Designing a minibinder against a Paenibacillaceae bacteriocin

Target bacteriocin: MLKKSMVGVIAALTLAMGSQAMAAEEIQTKGKVELVNSKVSPFAVENVGGGTWDYGTKNSGSQKHCWSHYNHPENYHSSTAKVGSSTDKAYADAGEYSKADAYGPKDKTGYAYWDNEATPPK

Starting 64-residue binder: ENLVLKIISKHPELYKAFLERAERFYANGIDMSAKKEDGKEKLIMEAYKDGNKVLTMGFEEDDN

Folding the sequences together gives this model.
Amino acid sequence: MLKKSMVGVIAALTLAMGSQAMAAEEIQTKGKVELVNSKVSPFAVENVGGGTWDYGTKNSGSQKHCWSHYNHPENYHSSTAKVGSSTDKAYADAGEYSKADAYGPKDKTGYAYWDNEATPPK
Amino acid sequence: ENLVLKIISKHPELYKAFLERAERFYANGIDMSAKKEDGKEKLIMEAYKDGNKVLTMGFEEDDN
Repeated sequence: MLKKSMVGVIAALTLAMGSQAMAAEEIQTKGKVELVNSKVSPFAVENVGGGTWDYGTKNSGSQKHCWSHYNHPENYHSSTAKVGSSTDKAYADAGEYSKADAYGPKDKTGYAYWDNEATPPK
Repeated sequence: ENLVLKIISKHPELYKAFLERAERFYANGIDMSAKKEDGKEKLIMEAYKDGNKVLTMGFEEDDN
């Protein structure tokens, strides 16, 4: 894990760069990122697994808010956010954002996850 | 504007990481903005390819 919060987050996602040559990124079905707790609170919006992933952390007082919002245009999908032991998982229909939002202590590490295919209730 | 340069000089590695990622998306345009929100300085960096936004990265400085 990189010591730089934003660089560490970005390095964990670098595997996506190969997708444009071989469409390999569209084959990936899930992923995650560790949002390292340092002097900065990172956030990003990027394309992964054929969908759009909006994630990050923000501190307010002693609380950390971690979000993981994901939108896949073709599949029922999910996303997950964690701060310490606090976990939130959300699901959404194709074309809508699944909006996971977790809240926990400021000094805990945040994690964000996406999954481009979830099993809907029928 | 001066706030963008101030933040970048404090965190050059984060700016470099954005540029490297933007290059992988074949970006040919960059826009950066900064603001103070809830007493914290925030930088937003956006990359475009042919007028389409392909990447947003940013960070907010935590309180001292």

The site centres on the target strand from Val40 to Asn47. The binder's third strand pairs with it, with Thr56, Gly58 and Glu60 making backbone hydrogen bonds to target Val45, Phe43 and Ser41. Binder side chains cover target Val40 and Phe43, and binder Arg21 forms a salt bridge with target Glu46. Below, residues belong to the binder unless marked as the target's. Each mutant is built on and compared with the reference, the best design so far. All structures and binding effects are computed, not measured, and may be mistaken.

1. Does Leu14→Met/Asp62→Asn weaken or strengthen binding? Result: It greatly strengthens predicted binding. In the loop after strand 3, Asn62 gives up a hydrogen bond to target Asn59 but adds bonds to the backbone of target Ser38 and Val40, plausibly because an amide can donate where a carboxylate only accepts. Position 14, in helix 2, trades a faint contact with target Val40 for one with target Pro42. Neither edit is tested alone, and both enter the reference.

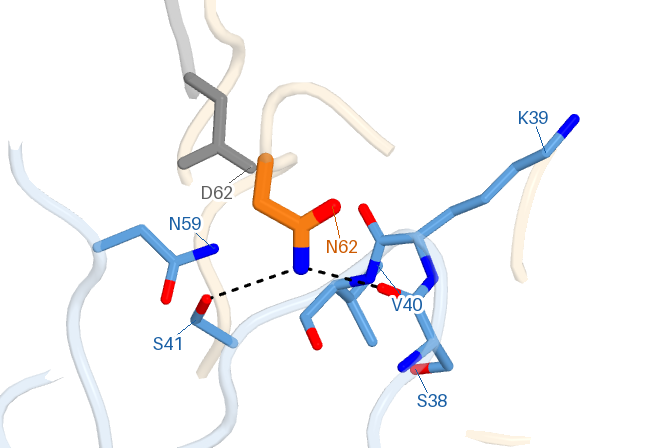
Asp62→Asn beside target Ser38 to Ser41 and Asn59, with the old side chain gray, the new one orange and target residues blue. Here and below, any dashes link polar atoms that lie close in one sampled model; the text goes by what most predictions agree on, which may be fewer bonds.

2. Does Glu13→Leu/Gly58→Asn/Phe59→Gln compromise binding? Result: Yes, severely, in the prediction. Glu13 only grazes the target in the reference, whereas Gly58 pairs with target Phe43 and Phe59 rests on target Val40. The mutant has no reliable modelled placement, so disruption of this nonpolar patch by polar side chains is only an inference.

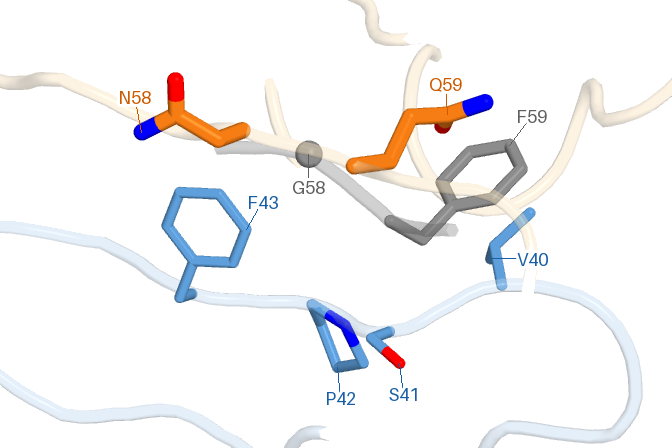
Gly58→Asn/Phe59→Gln with target Val40 to Phe43.

3. Which direction does binding move with Gly29→Tyr/Leu43→His/Phe59→Tyr? Result: Downward, as modelled. Tyr29 in strand 1 newly reaches target Met6, His43 brushes target Phe43 as leucine does, and Tyr59 still covers target Val40. These contacts do not explain the decline.

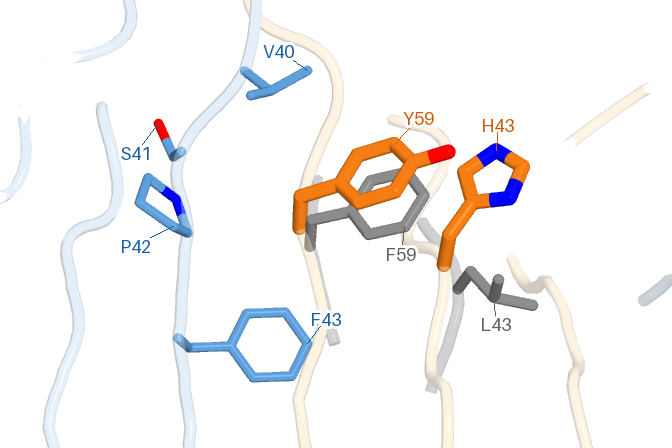
Phe59→Tyr/Leu43→His with target Val40 to Phe43.

4. With Leu5→Phe/Asn62→Trp, does the binder hold on any differently? Result: Yes, its predicted hold loosens. Position 5 in helix 1 makes no lasting contact either way. Trp62 spreads over more of the target but loses the hydrogen bonds to target Ser38 and Ser41, suggesting that bulk is a poor substitute for them.

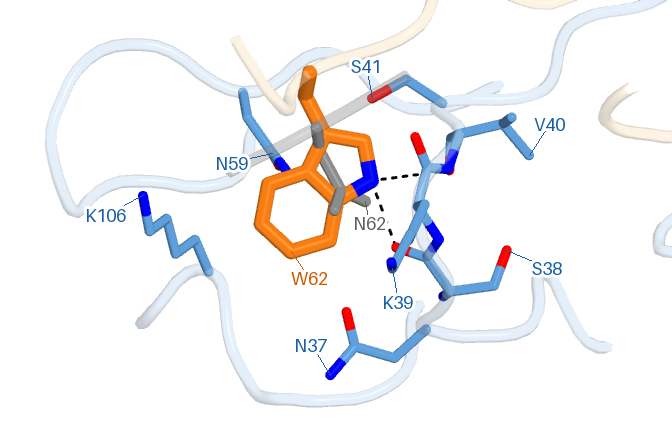
Asn62→Trp with target Asn37 to Ser41, Asn59 and Lys106.

5. Can I order Tyr15→Ile/Asn62→Tyr without worrying about losing binding? Result: No, binding is expected to drop sharply. Tyr62 keeps the backbone bond to target Lys39 but lies against target Asn59, abandoning asparagine's bonds to target Ser38, Val40 and Ser41. Position 15 stays off the interface, though an effect on helix 2 is possible.

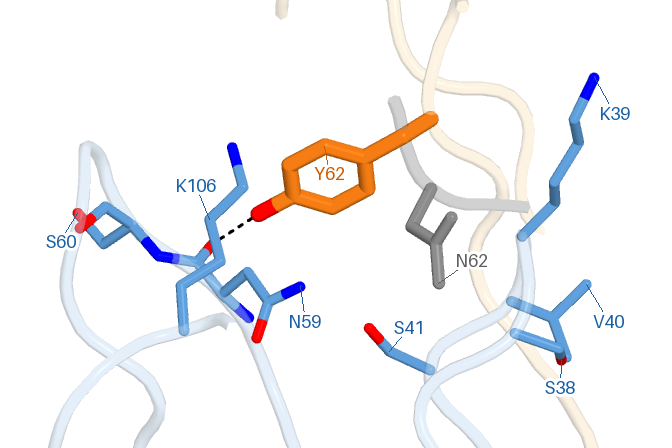
Asn62→Tyr with target Ser38 to Ser41 and Asn59.

6. Is the interaction likely to be reinforced by Lys16→Ile/Phe59→Ile/Asn62→Leu? Result: No, it is predicted to be badly undermined. Position 16 has no stable target partner, and Ile59 touches target Pro42 as well as Val40. Leu62 resembles asparagine in size but has no polar tip, and the lost bonds to target Ser38, Val40 and Ser41 probably contribute.

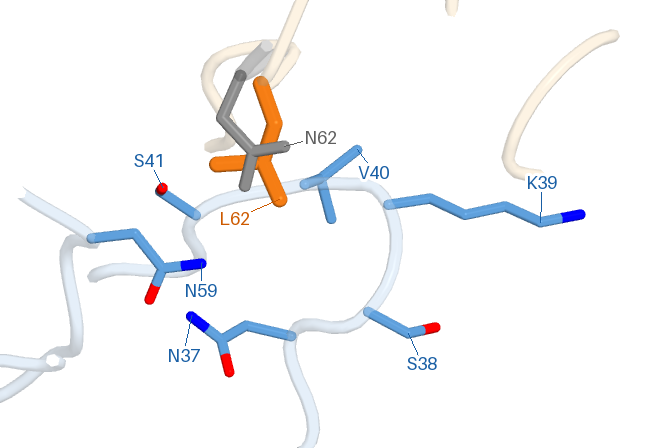
Asn62→Leu with target Asn37 to Ser41 and Asn59, the old binder overlaid on the new pose.

7. Does Glu20→Phe/Leu43→Gly/Ile44→Val weaken or strengthen binding? Result: It weakens computed binding. Phe20 in helix 2 gains contact with target Met17, but in strand 2 the shorter Val44 scarcely reaches target Phe43, and Lys42 slips off that ring. Gly43 keeps only a marginal contact and may loosen the strand.

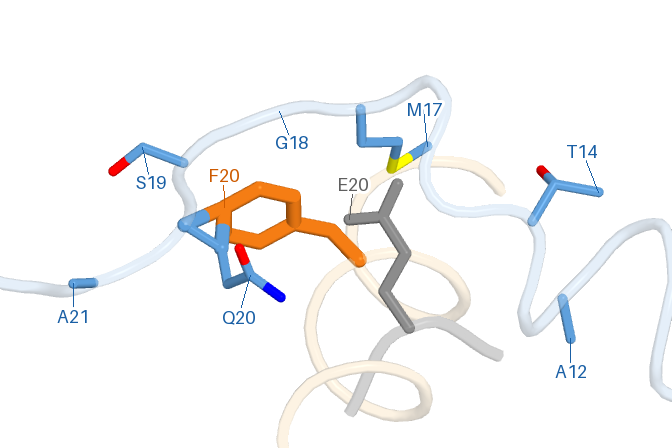
Glu20→Phe with target Ala12, Thr14 and Met17 to Ala21.

8. Does Arg21→Lys/Met32→Phe/Val54→Pro compromise binding? Result: No, it is predicted to strengthen it. Where Val54 only skims target Asn47, Pro54 nestles against it and adds a backbone hydrogen bond. Proline's rigidity may set the loop to extend the strand pairing. Lys21 keeps the salt bridge to target Glu46 while losing a hydrogen bond to target Tyr55, and Phe32 grazes target Leu2. All three edits join the reference, their separate contributions unknown.

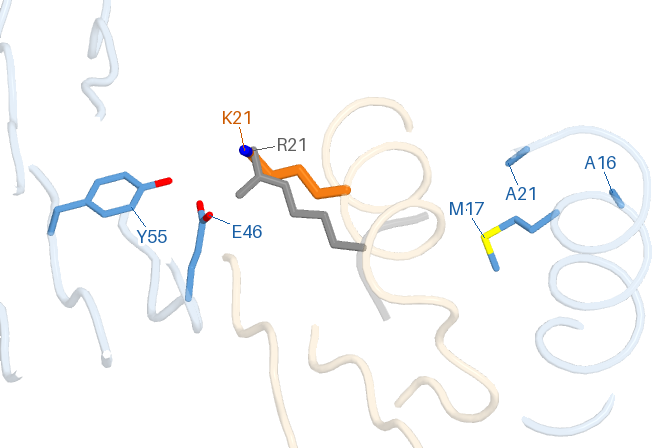
Arg21→Lys with target Met17, Glu46 and Tyr55.

9. Which way does binding move with Ile30→Val/Glu60→Asp/Glu61→Pro? Result: Steeply downward, by prediction. The shorter Asp60 keeps its backbone bond to target Ser41 but loses a salt bridge to target Lys58. Pro61, like glutamate, hardly touches the target, yet it may distort strand 3, since neighbouring Asn62 loses its bonds to the backbone of target Lys39 and Val40. Position 30 remains outside the interface.

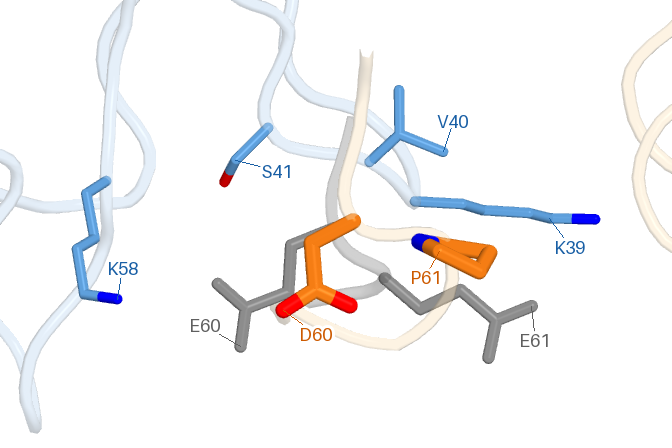
Glu60→Asp/Glu61→Pro with target Lys39 to Ser41 and Lys58.

10. If we swap in Asp31→Glu/Thr56→Phe/Asn62→Gln, does the binder's hold change? Result: Yes, the modelled hold is weaker. Phe56 adds packing against target Phe43 and Val45, Gln62 keeps asparagine's current contacts and adds a bond to target Asn59, and position 31 stays unengaged. The cost may lie elsewhere, as Lys21 and Phe25 lose their packing against target Glu46 and Asn47.

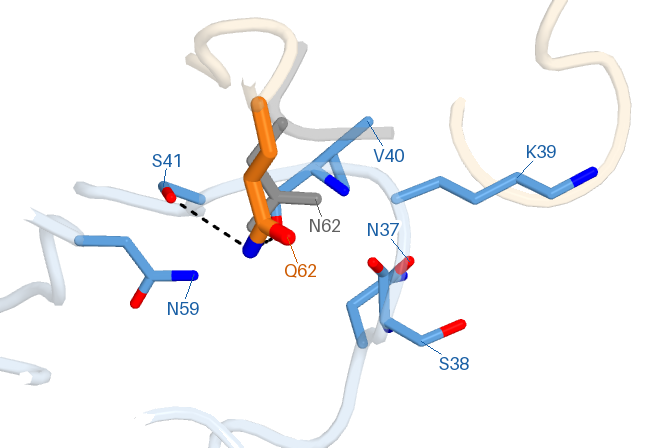
Asn62→Gln with target Asn37 to Ser41 and Asn59.

11. Can I order Tyr15→Gln/Ala22→Leu/Phe59→Tyr without risking binding? Result: No, a large drop is predicted. In helix 2, Gln15 now brushes target Leu13, and Leu22 settles on target Leu13 and Met17. Tyr59 adds contact with target Pro42. However, the binder shifts, parting Phe25 from target Asn47 and breaking Asn62's bond to target Val40. The contacts leave the size of the drop unexplained.

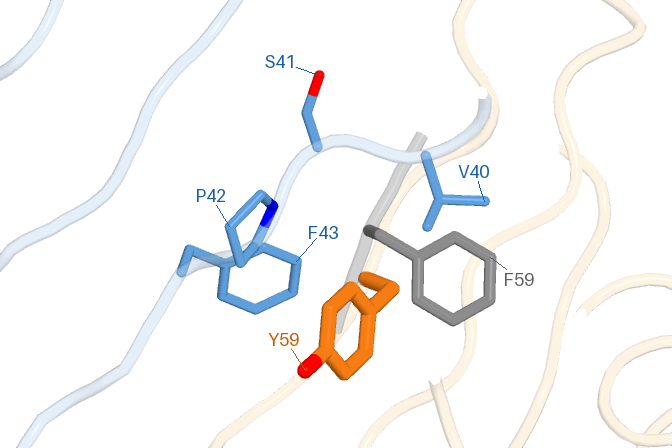
Phe59→Tyr with target Val40 to Phe43.

12. Is the interaction likely to be reinforced by Leu5→Gln/Ser9→Arg/Phe25→His? Result: Yes, reinforcement is predicted. His25 in helix 2 preserves phenylalanine's contact with target Asn47 and adds packing and a hydrogen bond to target Glu46, so a polar ring may suit this polar patch. Positions 5 and 9 have no steady partners but could help indirectly. The gain comes despite losing Lys21's packing on target Glu46, Glu60's salt bridge and Asn62's bond to target Val40. All three edits pass into the reference.

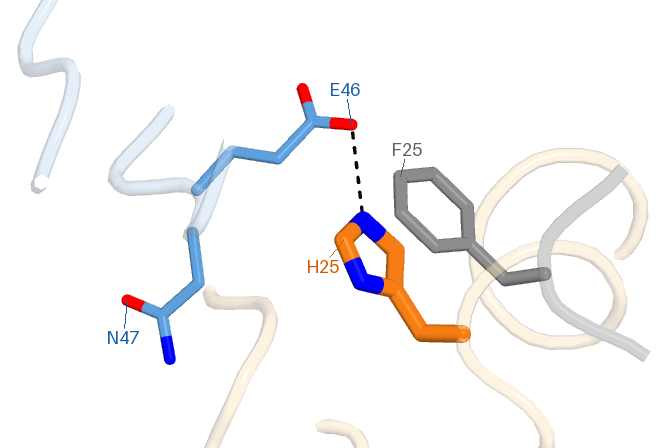
Phe25→His with target Glu46 and Asn47.

13. Does Leu19→Trp/Gly58→Met weaken or strengthen binding? Result: It greatly weakens predicted binding. Trp19 in helix 2 picks up target Ile10. Met58 keeps the backbone bond to target Phe43 and leans on that residue, while Lys42 and Ile44 lose their packing there. Glycine may leave the room that lets the target ring meet strand 2.

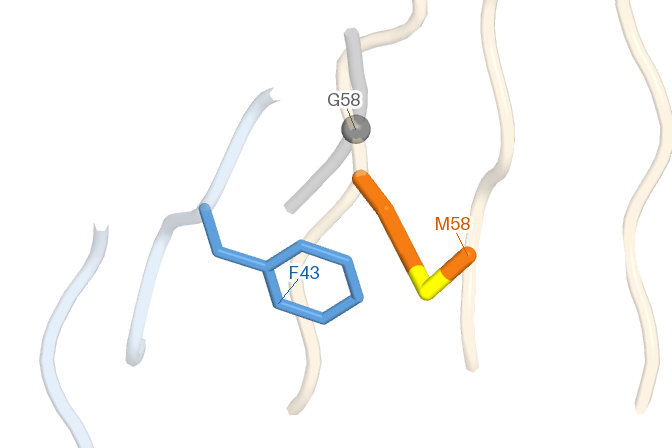
Gly58→Met with target Phe43.

14. Does Glu20→Ser/Arg24→Glu compromise binding? Result: No, computed binding is about the same. Position 20 has no lasting contact in either form. Arg24 only grazes target Glu25, whereas Glu24 sits near the like charge of target Glu46, a cost perhaps offset by Lys21 packing there again. The reference is unchanged.

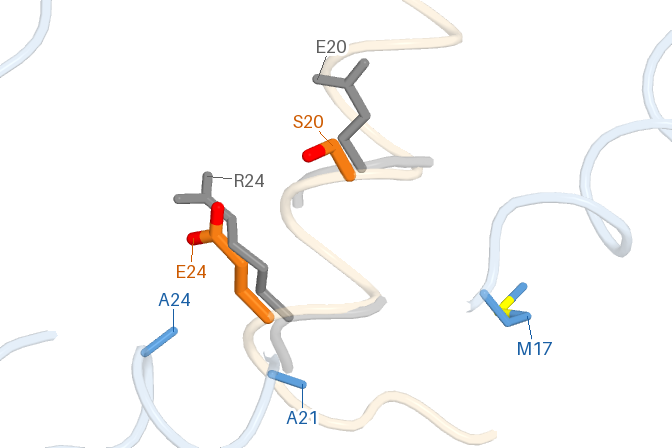
Arg24→Glu/Glu20→Ser with target Met17, Ala21 and Ala24.

15. Which direction does binding move with Tyr26→Leu/Thr56→Ile/Glu61→Lys? Result: Downward, in the prediction. Leu26, in the loop after helix 2, gains contact with target Ala21 and Ala23. Ile56 retains the backbone bond to target Val45, and Lys61 remains at the fringe of the interface. No contact clearly accounts for the loss.

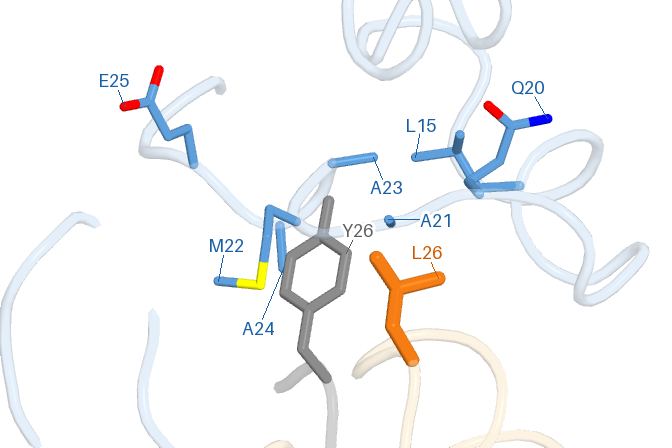
Tyr26→Leu with target Leu15 and Gln20 to Glu25.

16. With Leu19→Tyr/Phe59→Asp/Asn64→Ser, does the binder hold on any differently? Result: Yes, its predicted hold is far weaker. Leu19 and Asn64 make little or no contact in the reference, while Phe59 covers target Val40. A charge beside that nonpolar side chain is probably costly, but the mutant yields no dependable bound structure to inspect.

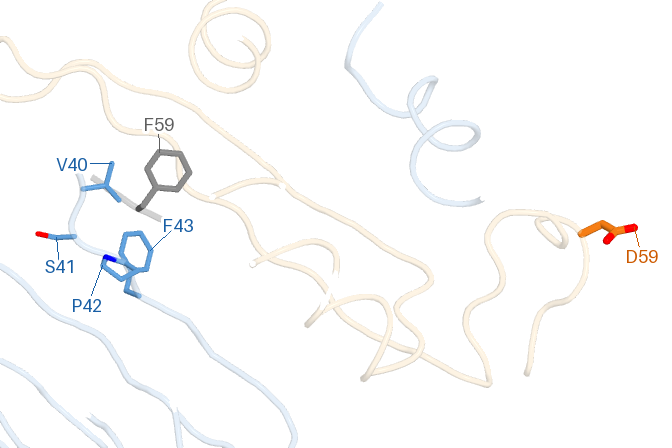
Phe59→Asp with target Val40 to Phe43, the mutant overlaid on the reference pose.

The best design is mutant 12, which also carries the edits of mutants 1 and 8 and is predicted to bind far better than the start: ENLVQKIIRKHPEMYKAFLEKAERHYANGIDFSAKKEDGKEKLIMEAYKDGNKPLTMGFEENDN

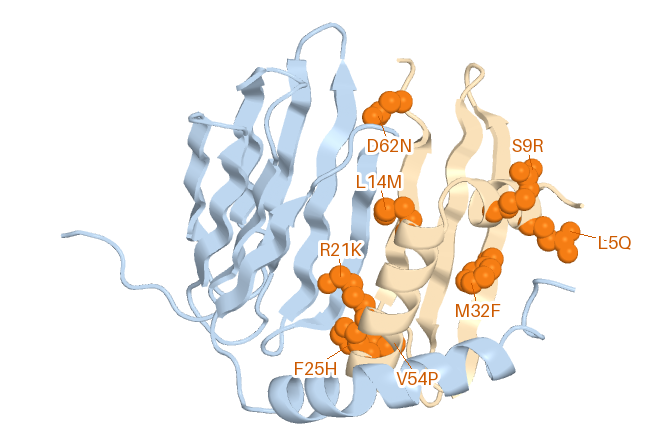
The final complex, with the target pale blue, the binder pale orange and side chains that differ from the start as orange spheres.

The predictions favor a binder that pairs its backbone with target Lys39 to Asn47 through positions 54, 56, 58, 60 and 62, with rigid Pro54 at one end and the small amide of Asn62 at the other. His11, Met14 and Phe59 supply packing surface for target Val40, while Lys42 and Ile44 meet target Phe43 beside the tiny Gly58. Target Glu46 appears well served by positive Lys21 and the hydrogen-bonding ring of His25.

Because the edits come in groups, the cautions are inferences. The predictions disfavor enlarging Gly58, replacing Phe59 (especially with a polar, nonaromatic residue), putting larger or nonpolar residues at 56 or 62, trimming strand 2, and placing proline at 61. New hydrophobic contacts with target residues from Met6 to Ala23 do not rescue any mutant that gains them.